# A nanobody against a Schlafen AlbA-2 domain-containing protein

The target is a bacterial Schlafen AlbA-2 domain-containing protein.

Target sequence: MIISALHTLIATGESLTLELKKSTAEKDRACRTLCAFANGGGGQVVFGVTPAGKIVGQMVTDRTLEELAQEFQGFEPPLFPQLQRVPVTVGMEVGLEVLLIRVERATHAPVSFRGIPCRSTPTS

Starting nanobody, numbered sequentially along the chain: QVQLVESGGGLVQPGRSLRLSCAASGYIFNIGYGAWYRQAPGKQRELVASIIGKRFTQYADSVKGRFTISRDNGKNTVYLQMNSLKPEDTAVYYCNVDGFDYWGQGTQVTVSS

Structure prediction before any mutation:
Amino acid sequence: MIISALHTLIATGESLTLELKKSTAEKDRACRTLCAFANGGGGQVVFGVTPAGKIVGQMVTDRTLEELAQEFQGFEPPLFPQLQRVPVTVGMEVGLEVLLIRVERATHAPVSFRGIPCRSTPTS
Amino acid sequence: QVQLVESGGGLVQPGRSLRLSCAASGYIFNIGYGAWYRQAPGKQRELVASIIGKRFTQYADSVKGRFTISRDNGKNTVYLQMNSLKPEDTAVYYCNVDGFDYWGQGTQVTVSS
């Protein structure tokens, strides 16, 4: 994904298919949202973007990915999250990225996260 | 611009093994996500296996226990080891890295009955 496509995605705003998170520090809450998306029509969570749509980026390391993957083990039945890394420049800072996590609609619904069923609370 | 090249396909007898490779080039420095999909004639493309980071792997039920996805540390390469191949595994296999918009040309796997 190129940066202009990222801006276009962010401009659509949070919805039943899109959630924005400042960083992967919010990975537990993000997984609850992904679970709700999987029980709906699918969707994605974007890390490194504020809820207001400002790209702030984050460092993405092997530890970052490992901790995300450990969180993904909490889905029951298992999901197949797709992950995309988008390099970004914020001011003069280089080496920052935005992470996109996408889930499709679950074929074996309902999905729970750590024992809690997750449904999209706003209906479309 | 990311480019993906799948390789390692071929014609094999049932019960044999193949190892698919996916080499990524362009602006991706480190693969954080790898996936293999397959598409048989007249069917939709289906997810076969995925890996996040070094060790979070998932498999379609039809290939569990027979296929293993992996990636090379420090290289932009993703692998699919396919053991105990069956005729129903016949398809074009596509890798995907970085999730969304990057697709290679695919590699044909044919398992003759």

All structures here are predicted, and every verdict on binding comes from scoring those models rather than from measurement.

## The CDR loops at the target's strand and helix

The first mutant, G32V+Q58V+G99W, scores far below the starting design. Originally, Gly32 in CDR1 grazes target Leu65 and Arg85, Gln58 in CDR2 rests against target Phe80, and Gly99 in CDR3 makes a backbone hydrogen bond with target Leu83. The mutant cannot be placed reliably on the target. Replacing closely approaching glycines may crowd the interface, but no single mutation can be blamed.

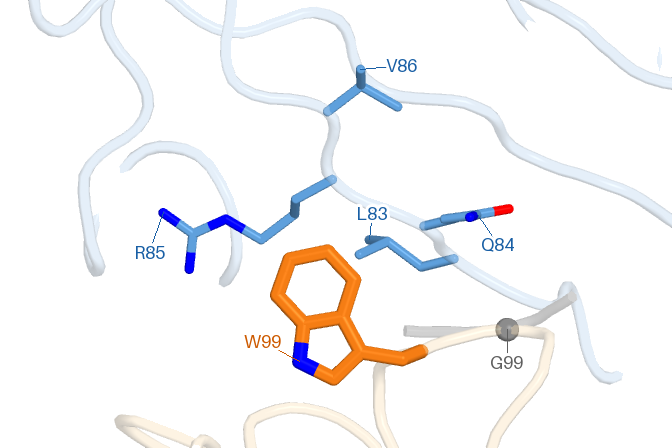
G99W beside target Leu83, Gln84 and Arg85, with the old side chain in gray, the new one in orange and target residues in blue. The close-ups each come from a single predicted structure, whose polar contacts are dashed; the text follows the consensus of the predictions, so the two can differ.

With G53L, in CDR2, predicted affinity rises. The glycine has no lasting contact, whereas leucine reaches Asp62 and Glu66 on the target's helix. Binder Phe56 also trades target Phe72 for Glu66 and Gln70. The leucine probably helps by covering more of the helix, since even acidic residues have methylene groups to lean against. This becomes the best design so far.

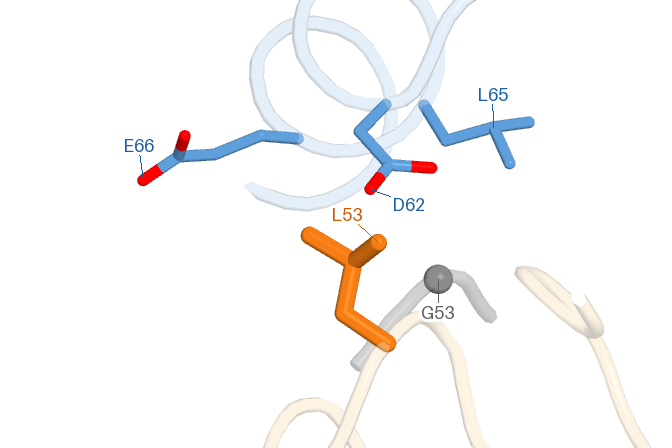
G53L with target Asp62, Leu65 and Glu66.

Adding I28S+G34A+F100S improves the modelled interface again, and all three mutations are kept. CDR1 positions 28 and 34 have no persistent target contact before or after. In CDR3, Phe100 lies against target Arg85, Pro87 and Glu97, and serine gives all of that up, while binder Gly99 gains a backbone hydrogen bond to target Gln84. The smaller residue may let CDR3 settle against the strand, though the credit cannot be divided among the mutations.

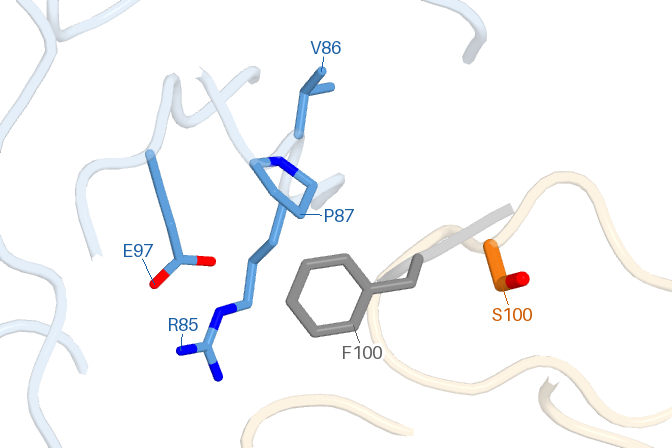
F100S with target Arg85, Pro87 and Glu97.

The reversion L53G is predicted to bind worse than the best design so far. In this background the binder's leucine covers target Asp62, Leu65 and Glu66, while glycine only brushes Leu65. A hydrogen bond from framework Asp61 to target His108 also disappears. The side chain still seems to matter, and Leu53 stays.

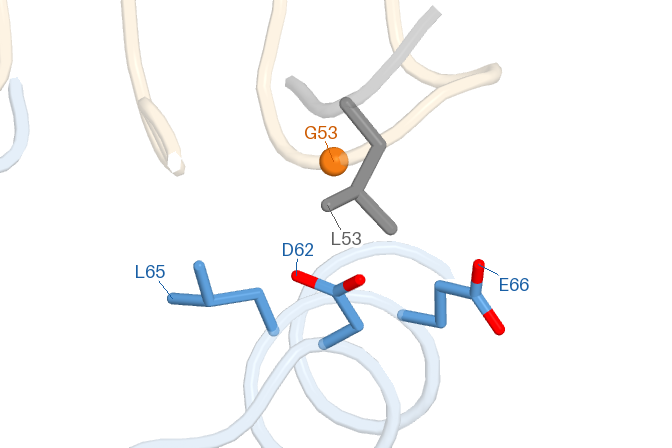
L53G with target Asp62, Leu65 and Glu66.

## The strand around target Arg85

F29R, in CDR1, scores above the best design so far and is carried forward. Phenylalanine has no consistent contact here, but arginine lies against target Pro87 and forms a salt bridge with target Glu97. Binder Phe100 touched both before it became serine. Arginine plausibly suits this patch because it offers an aliphatic stem to the proline and a positive tip to the glutamate.

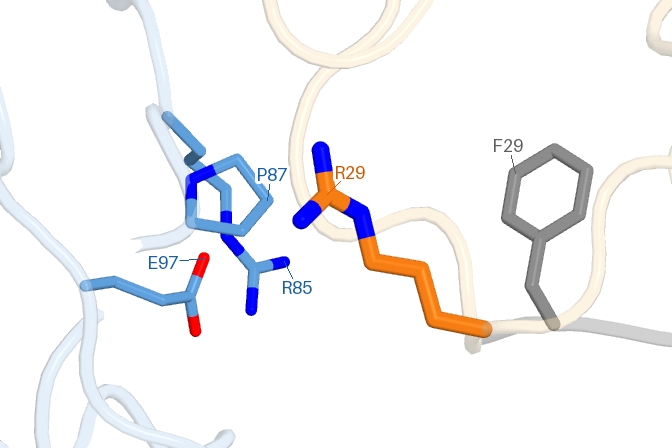
F29R with target Arg85, Pro87 and Glu97.

Predicted affinity falls with Y33L, also in CDR1. The binder's tyrosine lies across Gln82 and Leu83 of the target strand. Leucine keeps Leu83 and picks up Arg85 but loses Gln82, which suggests that a broad ring covers this stretch better than a shorter, branched side chain. Tyr33 is retained.

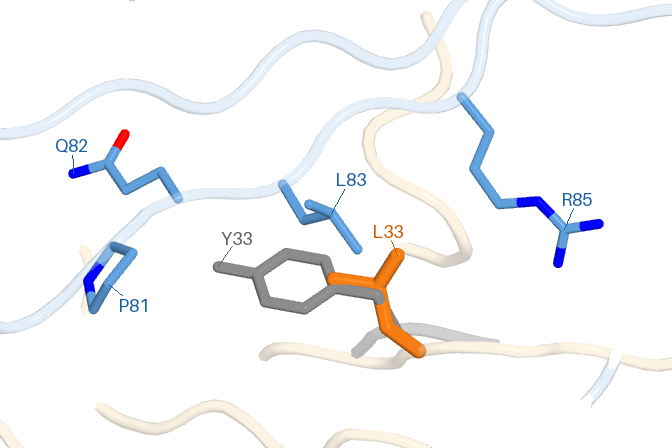
Y33L with target Gln82, Leu83 and Arg85.

D98P, in CDR3, is predicted to bind far worse. The binder's aspartate lies against target Arg85, forms a salt bridge with it and hydrogen-bonds to it backbone to backbone. The proline mutant yields no trustworthy binding mode, so its contacts cannot be read. Proline has neither a charge nor a backbone NH, and it restricts the loop, any of which could undo this pairing.

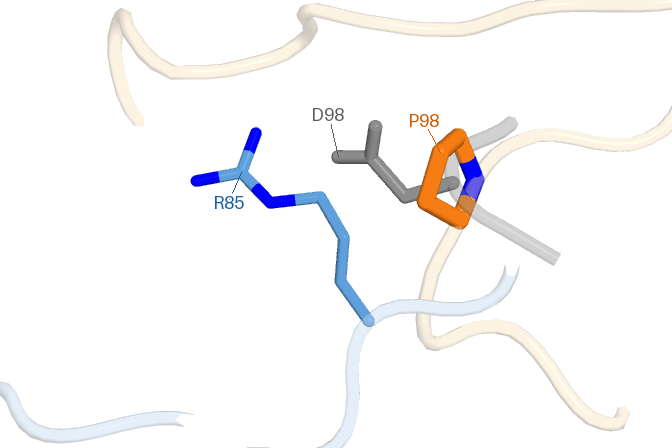
D98P near target Arg85, with the mutant laid onto the earlier design's pose.

The modelled interface deteriorates sharply with G32W. Where the CDR1 glycine only skims target Leu65 and Arg85, tryptophan presses against both, and against Leu83 and Gln84 too. Its binder neighbours lose out: Tyr33 leaves target Gln82, Ile52 leaves target Leu65, and Asp98 loses its backbone hydrogen bond with target Arg85. The indole appears to make room by displacing more useful interactions.

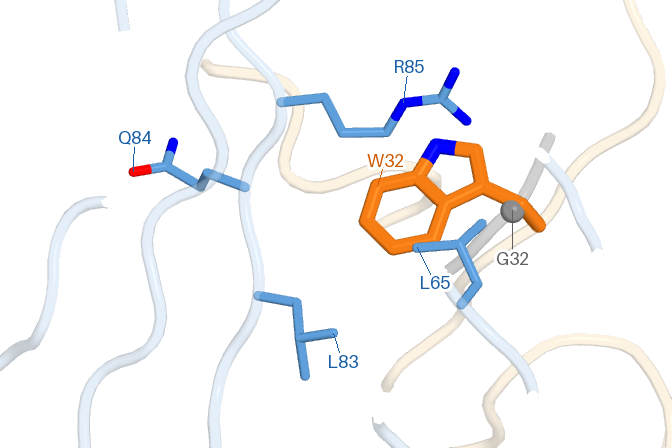
G32W with target Leu65, Leu83, Gln84 and Arg85.

## Where the helix meets the strand

L53Y scores below the best design so far. The CDR2 tyrosine keeps the leucine's contacts with target Asp62 and Glu66, but both it and binder Ile52 lose target Leu65. Binder Asn30 gains a backbone hydrogen bond to target Arg85, and binder Phe56 reaches target Gln73, evidently without making up the difference. A rigid ring may be unable to settle toward Leu65 as leucine does.

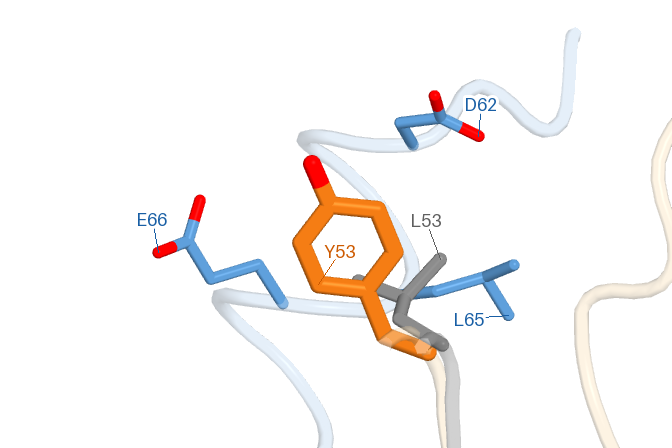
L53Y with target Asp62, Leu65 and Glu66.

G32V, now on its own, brings a steep fall in predicted affinity. The CDR1 valine makes firm contact with target Leu65 and Arg85, which glycine only approaches. However, binder Ile52 comes away from target Leu65 and Leu83, and framework Leu47 from target Gln82. Even a modest side chain seems disruptive here. This mutation may have contributed to the first mutant's result, although the background differs.

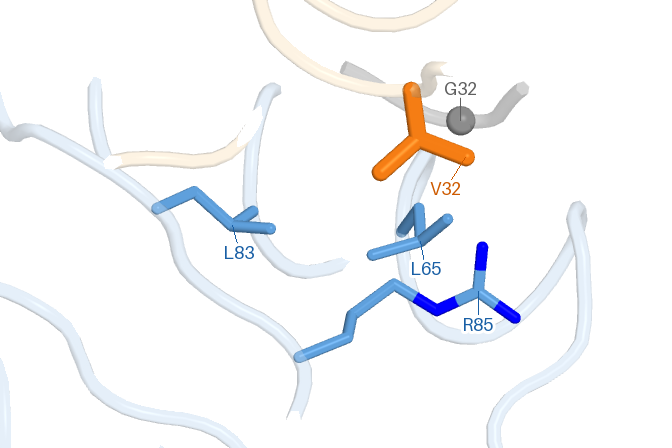
G32V with target Leu65, Leu83 and Arg85.

The triple mutant Y33W+Q58L+D98L scores far below the best design so far, and the nanobody shifts on the target. In CDR1, Trp33 keeps target Leu83, exchanges Gln82 for Leu65, Phe72 and Phe80, and hydrogen-bonds to the backbone of Pro81. In CDR2, residue 58 moves from target Phe80 to Gln73 and Pro78. In CDR3, Leu98 gives up all of the aspartate's interactions with target Arg85 and pairs with the backbone of Leu83 instead.

Binder Ala35, Tyr37 and Ser50 now gather around target Phe80, while binder Arg29 loses its salt bridge, and Leu47 and Ile52 lose target Gln82 and Leu65, respectively. The new packing apparently cannot replace the old arrangement, but the mutations' separate effects are unknown.

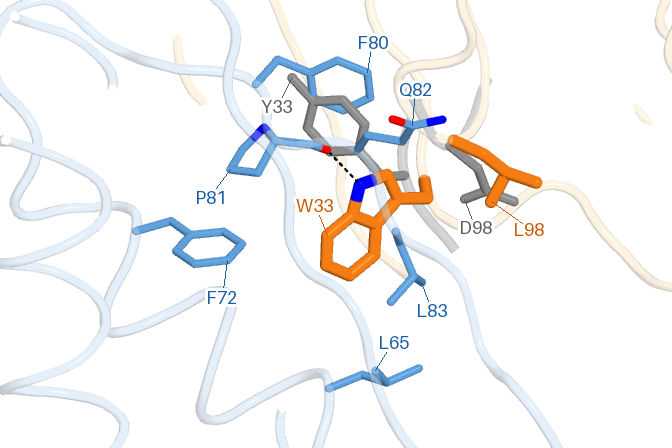
Y33W and D98L with target Leu65, Phe72, Phe80 and Leu83, the old binder laid onto the new pose.

## The target's N-terminus and the region around Phe80

D101Y, in CDR3, leaves predicted affinity essentially unchanged. The aspartate touches target Met1 and hydrogen-bonds to its backbone. Tyrosine loses that bond but lies against both Met1 and Ile2, and binder Gly99 gains a backbone hydrogen bond with Met1. This looks like an even exchange at a chain end that may well be flexible. Asp101 remains.

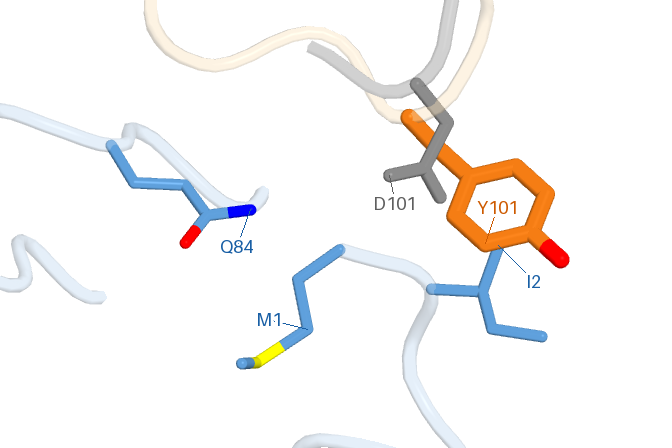
D101Y with target Met1, Ile2 and Gln84.

With S50R+F56H+Y59N, all in CDR2, the modelled interface deteriorates. Arg50 rests against target Phe80, which serine only grazes, and residue 59 stays marginal to Phe80 either way. His56 keeps the phenylalanine's contacts with target Glu66 and Ala69 and adds a hydrogen bond to Glu66, but loses Gln70. Binder Gln58 gains a hydrogen bond to the backbone of target Leu79, while binder Asp61 loses its bond to target His108. Weaker nonpolar cover of the helix is one possible cause, though no mutation is isolated.

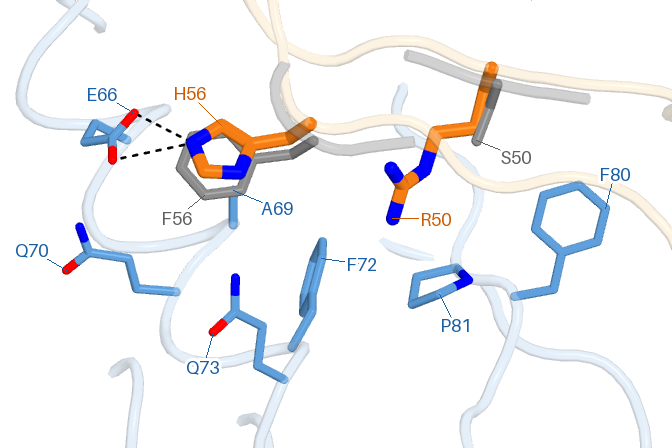
F56H and S50R with target Glu66, Ala69, Gln70 and Phe80.

Y33G is predicted to bind worse than the best design so far. Removing the CDR1 ring abolishes its contacts with target Gln82 and Leu83, and a new backbone hydrogen bond from binder Gly99 to target Leu83 does not compensate. Like leucine, glycine fails to cover Gln82, which supports a role for the tyrosine's reach.

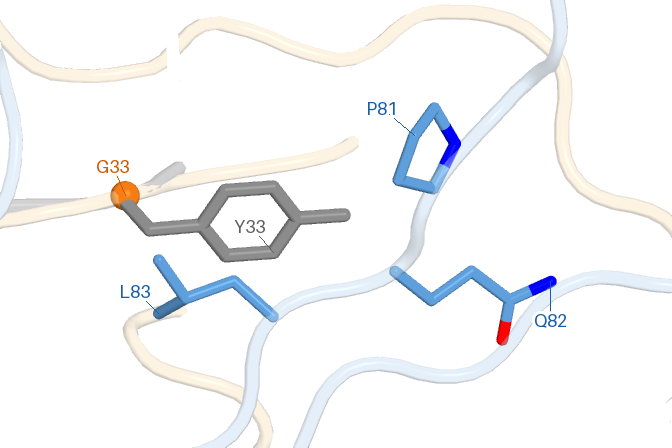
Y33G with target Pro81, Gln82 and Leu83.

## Around target Leu65 and Arg85

L53V scores about level with the best design so far. The smaller CDR2 side chain still meets target Asp62, Leu65 and Glu66, although binder Phe56 loses target Gln70. Leucine's full length seems unnecessary for covering this patch, but with no gain from valine, Leu53 is kept.

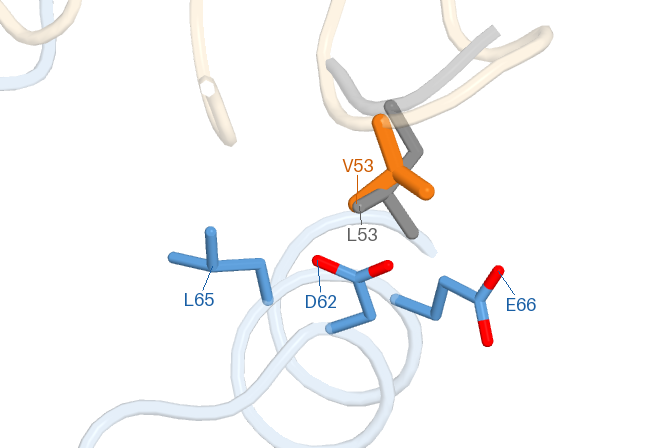
L53V with target Asp62, Leu65 and Glu66.

Predicted affinity falls a long way with D98W. The CDR3 tryptophan makes only glancing contact with target Arg85, losing the aspartate's salt bridge, backbone hydrogen bond and close packing. An indole can in principle stack against arginine, but it does not do so here. Tryptophan has a backbone NH, so proline's lack of one is probably not the whole explanation at this position.

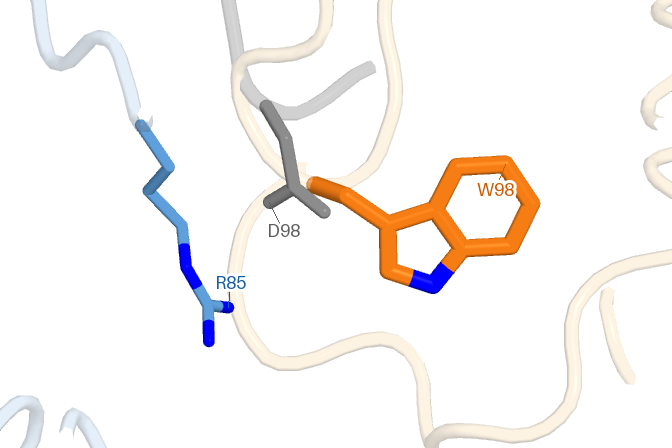
D98W with target Arg85.

For L53Q, the modelled interface is about as good as before, and Leu53 again stays. Glutamine preserves the CDR2 contacts with target Asp62, Leu65 and Glu66, though binder Ile52 loses target Leu83. Since a polar residue serves as well as leucine or valine, fit probably matters more than hydrophobicity. Glycine and tyrosine, which score lower, both lack firm contact with Leu65.

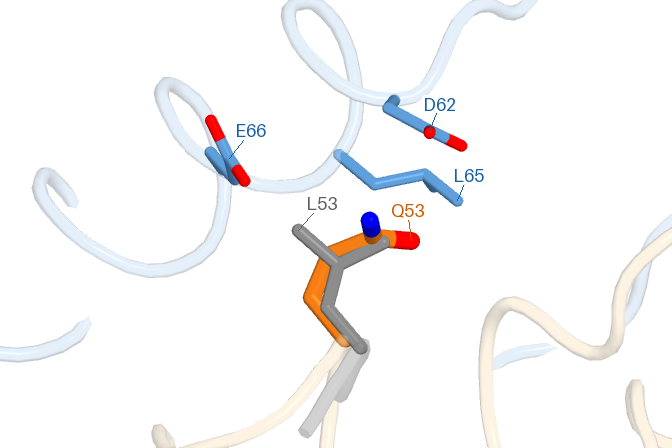
L53Q with target Asp62, Leu65 and Glu66.

G32Y is predicted to bind worse than the best design so far. Replacing the glycine's faint contacts, the CDR1 tyrosine lies against target Leu65, Leu83, Gln84 and Arg85 and hydrogen-bonds to the Arg85 backbone. Binder Gln58 and Asn96 gain hydrogen bonds to target Leu79 and Gln82, respectively. Yet binder Leu47 loses target Gln82, Ile52 loses target Leu65, and Asp98 loses its backbone bond with target Arg85. The new hydrogen bonds may explain why the penalty is milder than for valine or tryptophan. All three substitutions separate Ile52 from Leu65, a likely common cost.

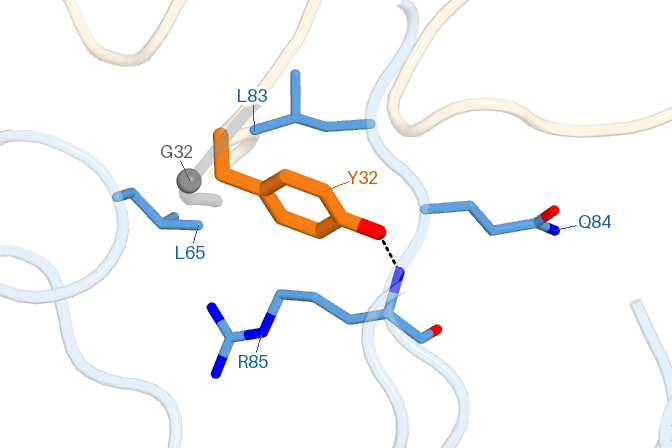
G32Y with target Leu65, Leu83, Gln84 and Arg85.

## The whole interface

The best design overall carries I28S+F29R+G34A+G53L+F100S. It is predicted to bind far better than the starting nanobody, and its interface is modelled with confidence.

Final sequence: QVQLVESGGGLVQPGRSLRLSCAASGYSRNIGYAAWYRQAPGKQRELVASIILKRFTQYADSVKGRFTISRDNGKNTVYLQMNSLKPEDTAVYYCNVDGSDYWGQGTQVTVSS

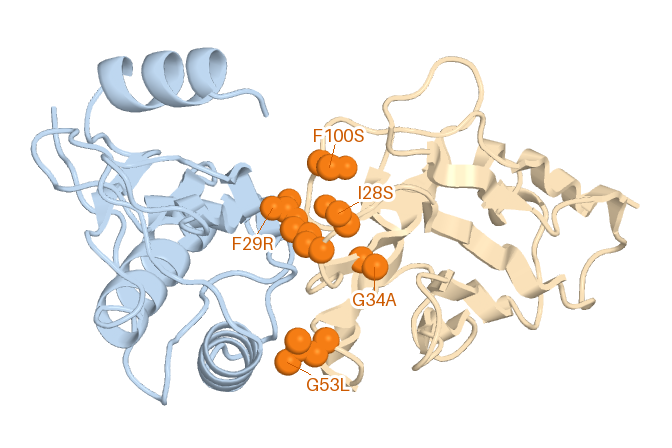
The final complex, with the target in pale blue, the binder in pale orange and side chains that differ from the start as orange spheres.

Along the target's strands, the predictions favor charge pairing beside a well-fitted ring. Binder Asp98 pairs with target Arg85 through both side chain and backbone, Arg29 meets target Pro87 and Glu97, and Tyr33 spans target Gln82 and Leu83. Framework Tyr37 and Leu47 also engage target Gln82, and the Gly99 backbone hydrogen-bonds to target Gln84, though none of these is tested alone.

On the helix, they favor a medium-sized side chain at binder position 53 that reaches target Asp62, Leu65 and Glu66, whether leucine, valine or glutamine. Beside it, binder Ile52 bridges helix and strand, and Phe56 covers target Glu66, Ala69 and Gln70. Position 101, at the target's N-terminus, accepts either aspartate or tyrosine.

The predictions argue against proline or tryptophan at binder position 98, leucine or glycine at 33, and glycine or tyrosine at 53. They also favor keeping glycine at 32, where every side chain tried makes contacts of its own at the expense of its neighbours.